The target is a bacterial redoxin domain-containing protein, or possibly one domain of it, with this sequence: MTPQVQIWIHLDSEENTASLAVKLQELIQSVRKDGKKAYGFMIWTQGDGIKDKLTKLAEEKKIEDIAICYLPDKQKESYLKLYKVELSEKLRNIVFVYRNKRLETKFINLDAKDFKKVEDAFKAIIQ

The starting design is a minibinder of 79 residues: QDFLLSLEDDSYLIPFVFVPKKSGEDKVISTLELEVGEDEYIYISIYVKRISKDEYEGYIFISKDPNADKEIFKKLDKQ

Predicted structure:
């Protein structure tokens, strides 16, 4: 099973978010350069209003090897109600590192300067 | 204190649009198992599919059924 990183963006700064995207892509590219499969996803909890900003981010940072995603407005309310998700005003981001459906570790409110923690966890599962 | 997902009883599919290009691959799938209570699990699945040279379509769905991703992925592959 392919090792993967999933980052949910809620109320994080644009600077930290852009840095996370660049660093996640660099990690995925590095693993693929060694002939191994890896996937990266970033999901914004904001609705359709963020689409243009995400398109611009992907163009400016040349994001081509990770998925940039958002929750569409028409389904967001049903999703949040159904899951009873209480997105804290203090939640900036959450990072999941996993393989074969199994979580290796997660990070809450990760600063991009500490992304080495994600890299180390990912290296532990890319074999 | 953490990001928490809880489900009342149902499985469902939440489609959304994948915006930037993803070169080299026609399809990407991913499922993550998360424990959300004592012996209670949810499964977060992501499906991204190339529909043309420069266009991708993506879906996220969450389910309590550990095998829901297999049935949903089969349906999405047939589109």
């Amino acid at each position: 099973m392919t090792p993967q990183v999933q980052i949910w963006i809620h109320l994080d700064s644009e600077e930290n978010t852009a840095s996370l995207a660049v660093k996640l892509q660099e990690l995925i590219q590095s693993v693929r350069k060694d002939g191994k499969k890896a996937y990266g996803f970033m999901i914004w909890t904001q609705g359709d209003g963020i689409k243009d900003k995400l398109t611009k981010l992907a163009e400016e940072k040349k994001i081509e090897d990770i998925a940039i995603c958002y929750l569409p407005d028409k389904q967001k309310e049903s999703y949040l109600k159904l899951y009873k998700v209480e997105l804290s005003e203090k939640l900036r981001n959450i990072v999941f590192v996993y393989r074969n459906k199994r979580l290796e570790t997660k990070f809450i409110n990760l600063d991009a300067k500490d992304f080495k923690k994600v890299e180390d966890a990912f290296k532990a599962i890319i074999q | 204190q953490d990001f928490l997902l809880s489900l009342e009883d149902d499985s469902y599919l939440i489609p959304f649009v994948f915006v930037p290009k993803k070169s080299g691959e026609d399809k990407v799938i991913s499922t993550l198992e998360l424990e959300v209570g004592e012996d209670e699990y949810i499964y977060i699945s992501i499906y991204v599919k190339r529909i043309s040279k420069d266009e991708y379509e993506g879906y996220i769905f969450i389910s309590k059924d550990p095998n829901a991703d297999k049935e949903i992925f089969k349906k999405l592959d047939k589109q």

The site spans a set of target strands, with exposed hydrophobic residues such as Y39, F41, I68 and F96, and a helix carrying Y79 and L82. The binder meets it with its own strands, an N-terminal loop and a long loop between its first and second strands. Every structure and outcome here is a computed prediction, with no measurement of binding behind it. Each trial mutates the running best, at first the starting design, and is compared with it.

Trial 1 combines D2E and S30K. Binder D2 has no steady contact with the target, while S30, on the second strand, hydrogen-bonds to target Q4 and Y98 and rests against F41. The variant ranks far worse, and no reliable binding arrangement emerges. A long, charged lysine may not fit where a small hydroxyl serves, although the two mutations are not separated.

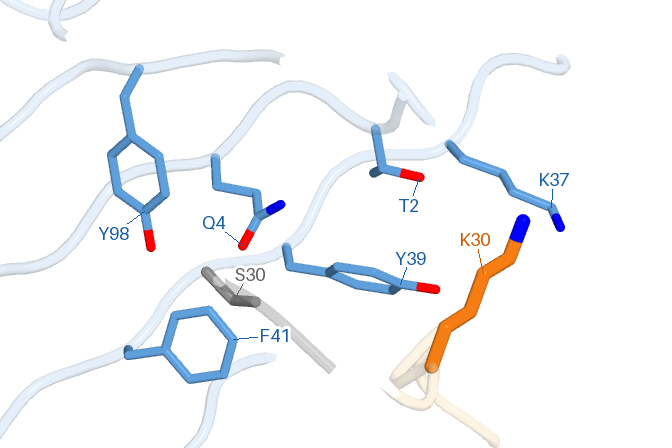
S30K, overlaid on the earlier pose, is shown with target Q4, F41 and Y98, with the old side chain in gray, the new one in orange and target residues in blue. The close-ups each come from a single predicted structure, whose polar contacts are dashed; the text goes by what most predictions agree on, which may be fewer bonds.

Trial 2 makes E25Y in the binder's long loop, where the glutamate lies against target Y39. The mutation is computed to be strongly unfavorable. The binder can no longer be placed with confidence, so there are no contacts to explain why.

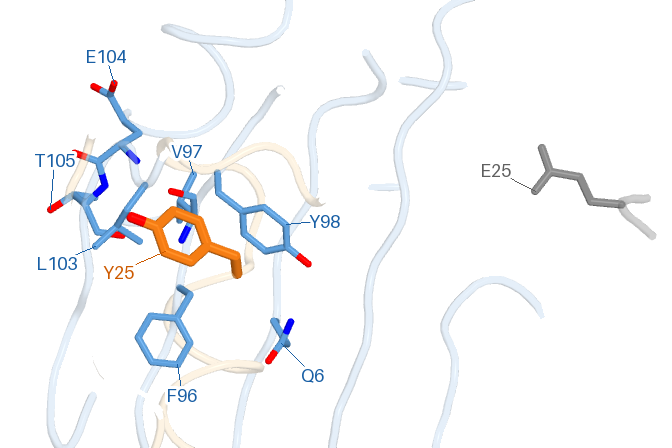
E25Y, overlaid on the earlier pose, appears with target Q6, F96, Y98 and L103.

Trial 3 replaces the same glutamate beside target Y39 with a flexible, nonpolar side chain, E25M. This also ranks far worse, and the starting design remains the running best. The complex is again uncertain. Both replacements remove a charge, so the loop in this design may depend on the glutamate to sit properly.

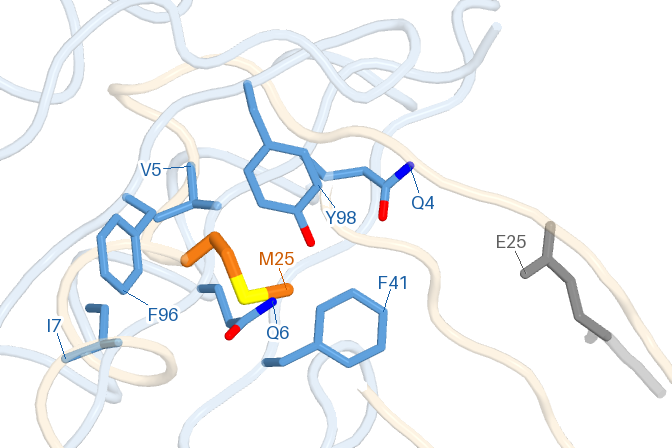
E25M, overlaid on the earlier pose, appears with target Q4, Q6, F41 and Y98.

Trial 4 pairs L5F with P20N. Binder L5 makes no lasting contact, and P20 only grazes target I63, I66 and I68. The pair ranks better, and both mutations enter the running best.

Binder F5 now nestles among target L82, Y83, I94 and F96, while N20 hydrogen-bonds to the backbone of target I63, I66 and I68. Nearby, binder L4 reaches target L87 and I94, and S6 forms a backbone hydrogen bond with target L82, although binder F18 and E25 lose some packing. An aromatic ring can cover a hydrophobic patch, and an asparagine amide can both donate and accept hydrogen bonds, which proline's side chain cannot. Either mutation could account for the gain.

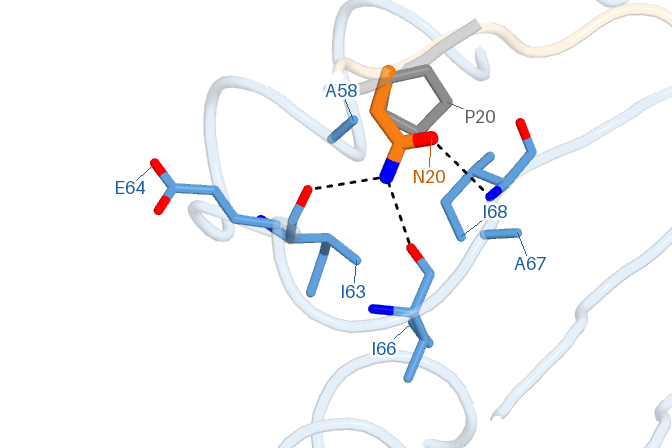
P20N is shown with target I63, I66 and I68.

Trial 5 tests K22I, at a binder lysine that sits near the like-charged target R32. The ranking is essentially unchanged, and K22 stays. The isoleucine touches target A67, binder S23 gains hydrogen bonds to target E64 and D65, and binder F3 meets target I108. Removing an apparent repulsion and adding contacts does not guarantee a better prediction.

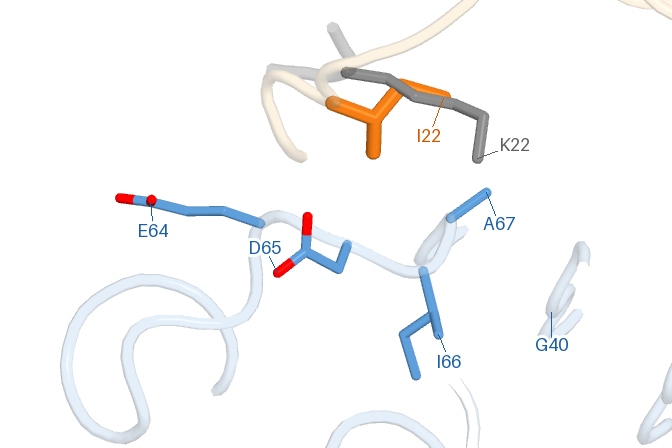
K22I is shown with target E64, D65 and A67.

Trial 6 makes N20R, replacing the amide that bonds to the backbone of target I63, I66 and I68. It is computed to be unfavorable, so N20 is retained. The arginine lies along target I63, E64 and I68 and has a backbone hydrogen bond with I68, but the bonds to I63 and I66 are gone. Packing by a long side chain seems a poor substitute for short, well-aimed polar contacts.

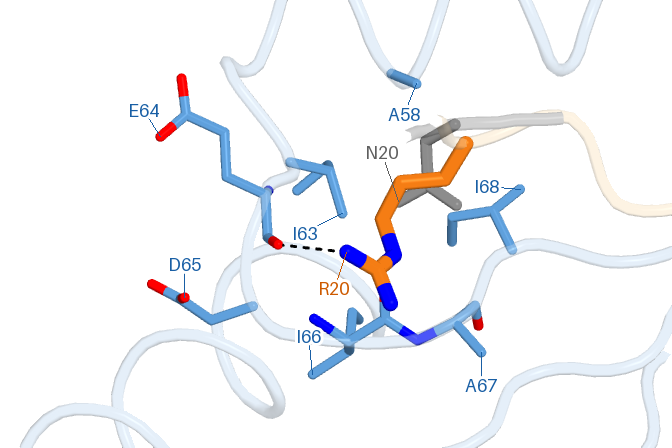
N20R is shown with target I63, E64, I66 and I68.

Trial 7 combines N20V and L32Y. Binder N20 holds that same stretch of target backbone, and L32 fits against target F96, Y98 and L103. The result ranks far worse, with no trustworthy model of the complex. Valine cannot make the amide's hydrogen bonds, and tyrosine may be too bulky for the leucine's place, but the blame cannot be divided.

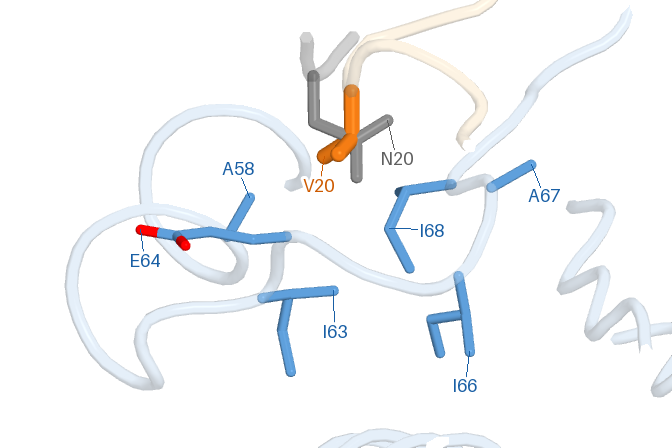
N20V is shown with target I63, I66 and I68.

Trial 8 changes the binder's second strand with T31Y and L34E. T31 touches target K101 and pairs with its backbone, while L34 leans on target F96. Together they are computed to be highly unfavorable. Y31 has no steady contact, and binder E33 also loses its backbone bond to target K101. E34 forms a salt bridge with target K106, which apparently cannot repay the lost strand pairing and hydrophobic packing, including that of binder L4.

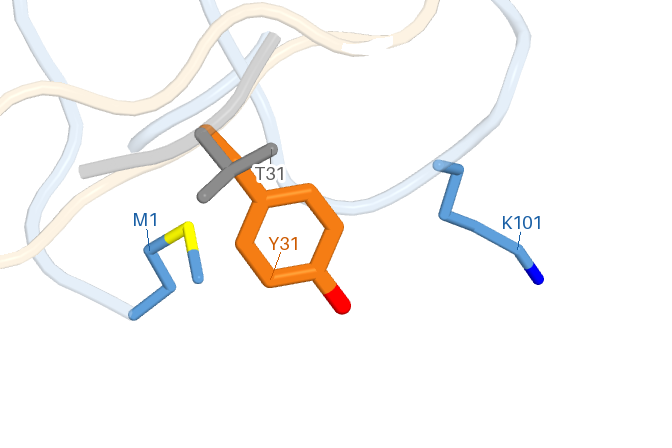
T31Y is shown with target M1 and K101.

Trial 9 introduces V19R and I44R. Binder V19 sits among target L54, T55, I68 and Y70 and pairs with the backbone of I68, whereas I44 merely brushes target Q6. The variant ranks far worse and has no dependable placement. A large, charged group in the valine's mostly nonpolar niche is a plausible cause, though I44R may contribute.

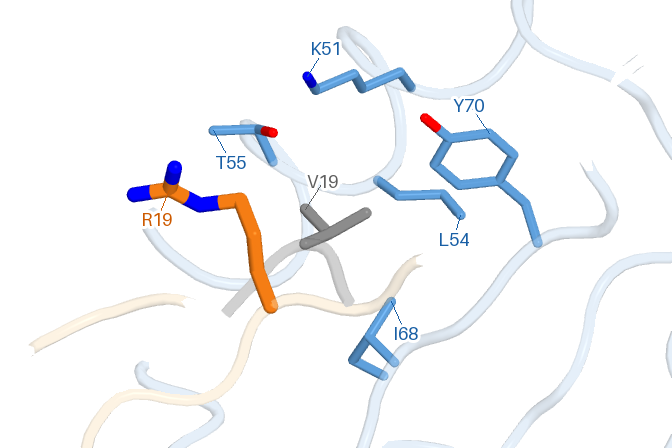
V19R is shown with target L54, T55, I68 and Y70.

Trial 10 makes E25Y on the running best, which carries F5 and N20. Here the glutamate forms a salt bridge with target K37 and a hydrogen bond with Y39. The mutation is computed to be favorable and is carried forward.

The tyrosine packs against target Y39 and F41 and hydrogen-bonds to the backbone of G40 and D65, a setting that seems to suit both its ring and its hydroxyl. Binder L7 and K22 gain contacts with target L82 and A67, respectively, while binder L4 leaves target L87. The same mutation ranks far worse in trial 2, so its value depends on the background. Perhaps N20 positions the loop so that the ring can reach this site, although F5 also distinguishes the two backgrounds.

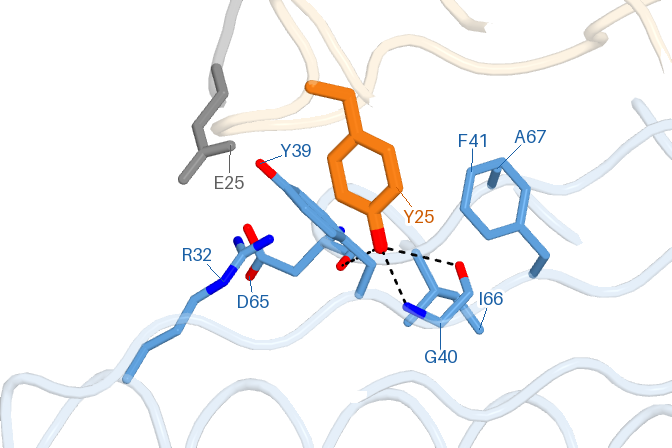
E25Y, with the old binder overlaid on the new pose, appears with target Y39, G40, F41 and D65.

Trial 11 tests L4K, at a binder leucine resting on target I94 and F96. It ranks far worse, and L4 stays. The lysine only skims target V85 and E86, the binder shifts, and its I62 loses contact with target L82. The leucine probably helps anchor the N-terminal loop on a nonpolar patch that offers a charge little.

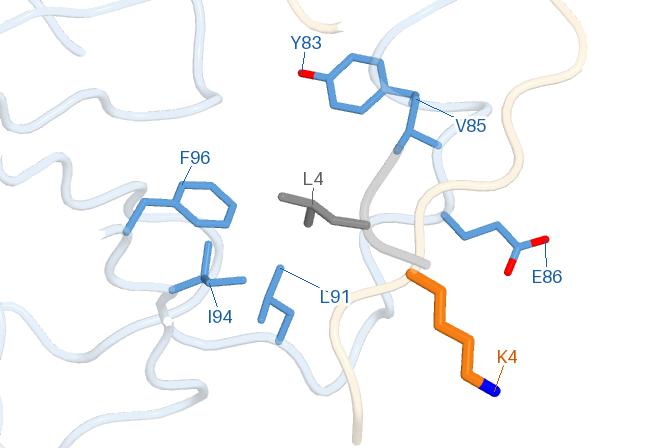
L4K is shown with target V85, E86, I94 and F96.

Trial 12 pairs F5I with E8I. In the running best, binder F5 contacts target W8, L82 and F96, and E8 hardly reaches target K81. The pair is computed to be about neutral and is not adopted. I5 has no steady contact, and I8 remains at the fringe, near target K81 and K84. The phenylalanine may matter less than its contacts suggest, or E8I and small adjustments elsewhere may offset its loss.

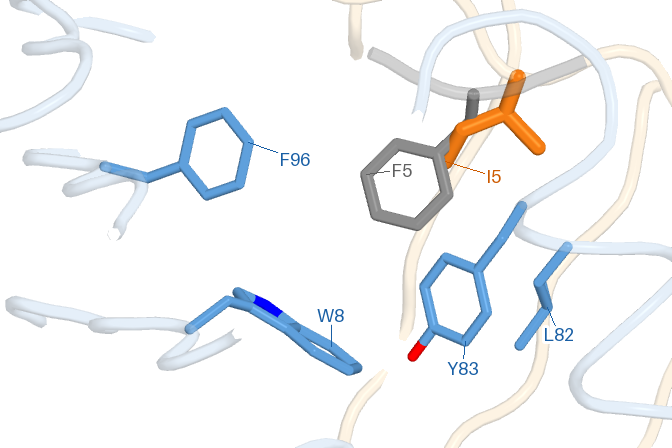
F5I is shown with target W8, L82, Y83 and F96.

Trial 13 makes L4P and F5M, at binder residues that together cover target W8, L82, I94 and F96. This combination ranks far worse. P4 touches target L91 instead, M5 contacts target W8 and V85, and binder L7 and Y12 both come away from target L82. Given trials 11 and 12, losing the leucine is the likelier cause, with proline perhaps also constraining the loop, but neither mutation is tested alone.

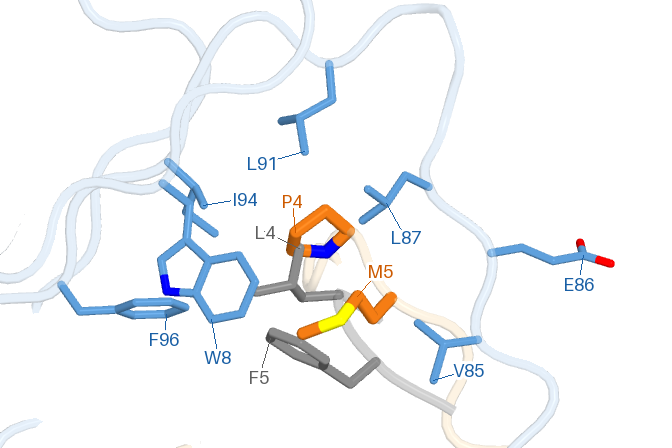
L4P and F5M are shown with target W8, V85, L91, I94 and F96.

Trial 14 combines Y12K and V48I. Binder Y12 lies on S78 and L82 of the target helix, and V48 touches target F41. The change is computed to be unfavorable. I48 still meets F41, whereas K12 keeps only a faint contact with S78. Reduced cover of the helix may be responsible, though the larger isoleucine could also disturb its neighbors, since binder F16 loses its contact with target F41.

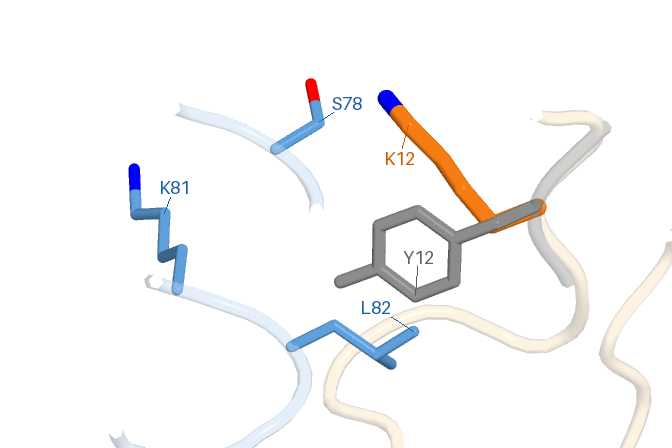
Y12K is shown with target S78, K81 and L82.

Trial 15 makes I44N on the binder's third strand, where the isoleucine has only marginal contact with target Q6. The variant ranks worse. Asparagine gains a hydrogen bond to Q6, but binder I60 no longer packs against target I43. I44 may support the binder's own hydrophobic packing, a role that a new polar contact would not replace.

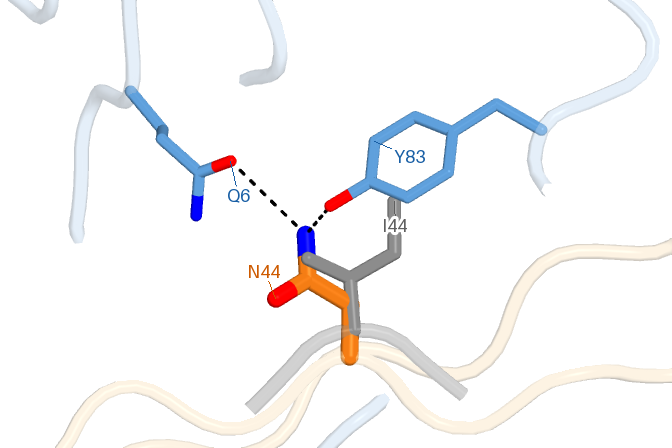
I44N is shown with target Q6 and Y83.

Trial 16 tests N20K, again exchanging the asparagine that bonds to the backbone of target I63, I66 and I68. The mutation is computed to be strongly unfavorable, and no convincing complex is predicted. Like arginine and valine, lysine lacks the short amide, which supports the idea that this position needs a particular hydrogen-bond geometry.

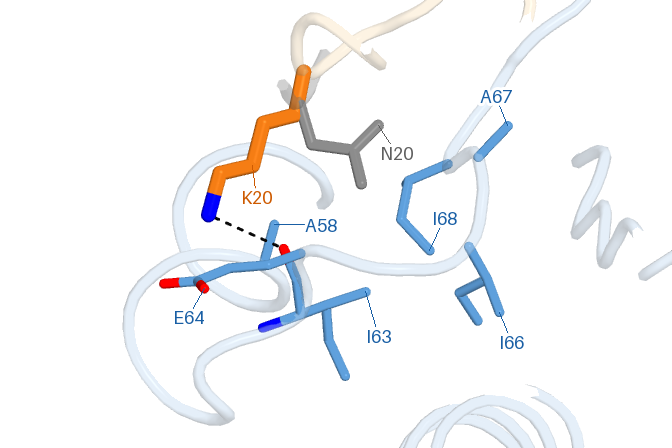
N20K is shown with target I63, E64, I66 and I68.

Trial 17 pairs P15Q with S30Q. Binder P15 rests on target Q75, and S30 hydrogen-bonds to target Q4 and Y98. The pair ranks worse. Q15 makes a backbone hydrogen bond to Q75, while Q30 gives up the serine's bonds and lies against target Y39. As in trial 1, a longer side chain seems ill suited to position 30, although each test includes a second mutation.

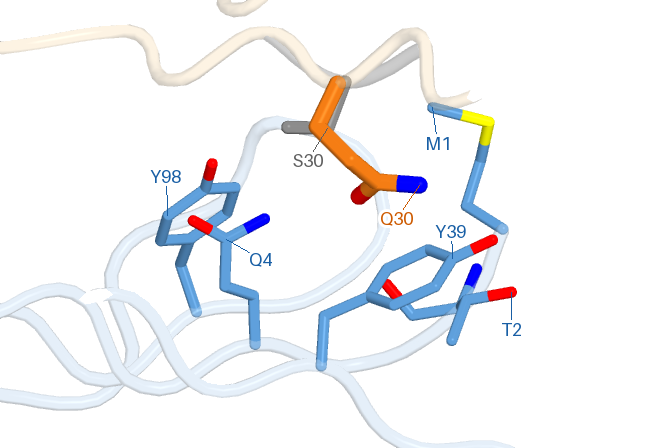
S30Q is shown with target Q4, Y39 and Y98.

Trial 18 makes V19Y, at the binder valine enclosed by target L54, T55, I68 and Y70. It ranks far worse. The backbone bond to target I68 survives, but the side-chain packing disappears, and binder N20 loses its own bond to I68. With the arginine variant of trial 9, this suggests a niche too small for a large side chain.

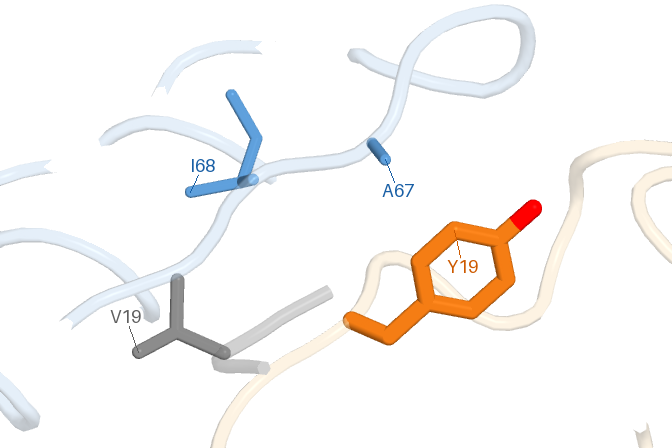
V19Y, with the old binder overlaid on the new pose, appears with target A67 and I68.

The best design overall comes from trial 10 and carries L5F, P20N and E25Y. It ranks far better than the start, and its interface is predicted with confidence. Its sequence is: QDFLFSLEDDSYLIPFVFVNKKSGYDKVISTLELEVGEDEYIYISIYVKRISKDEYEGYIFISKDPNADKEIFKKLDKQ

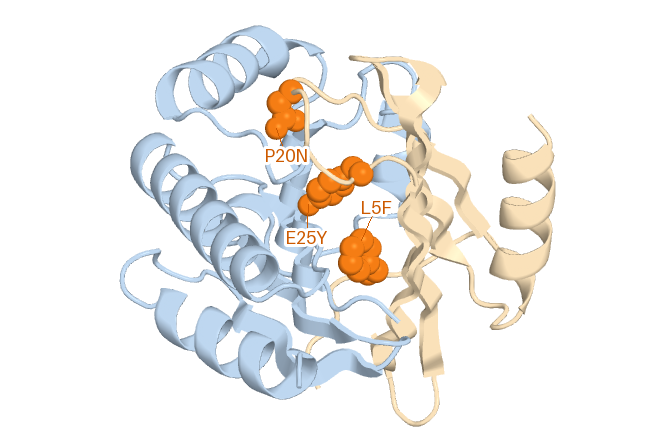
The final complex shows the target in pale blue and the binder in pale orange, with the side chains from L5F, P20N and E25Y as orange spheres.

Against this target, the predictions favor a binder loop that follows the target backbone around I68, with a compact hydrophobic residue at position 19 and asparagine at 20. With F5 and N20 present, they also favor tyrosine at binder position 25, against target Y39 and F41. The patch around target I94 and F96 is best served by nonpolar side chains, most clearly binder L4 and probably L32 and L34, while the need for an aromatic ring at position 5 is less certain. Paired mutations suggest keeping binder S30 for target Q4 and Y98, Y12 against the target helix, and the backbone pairing of T31 and E33 with target K101.

The predictions disfavor charges at the hydrophobic anchors, long or bulky side chains at binder positions 19, 20 and probably 30, and polar replacements for I44. A new salt bridge or hydrogen bond is not expected to help when it costs the packing or backbone pairing around it.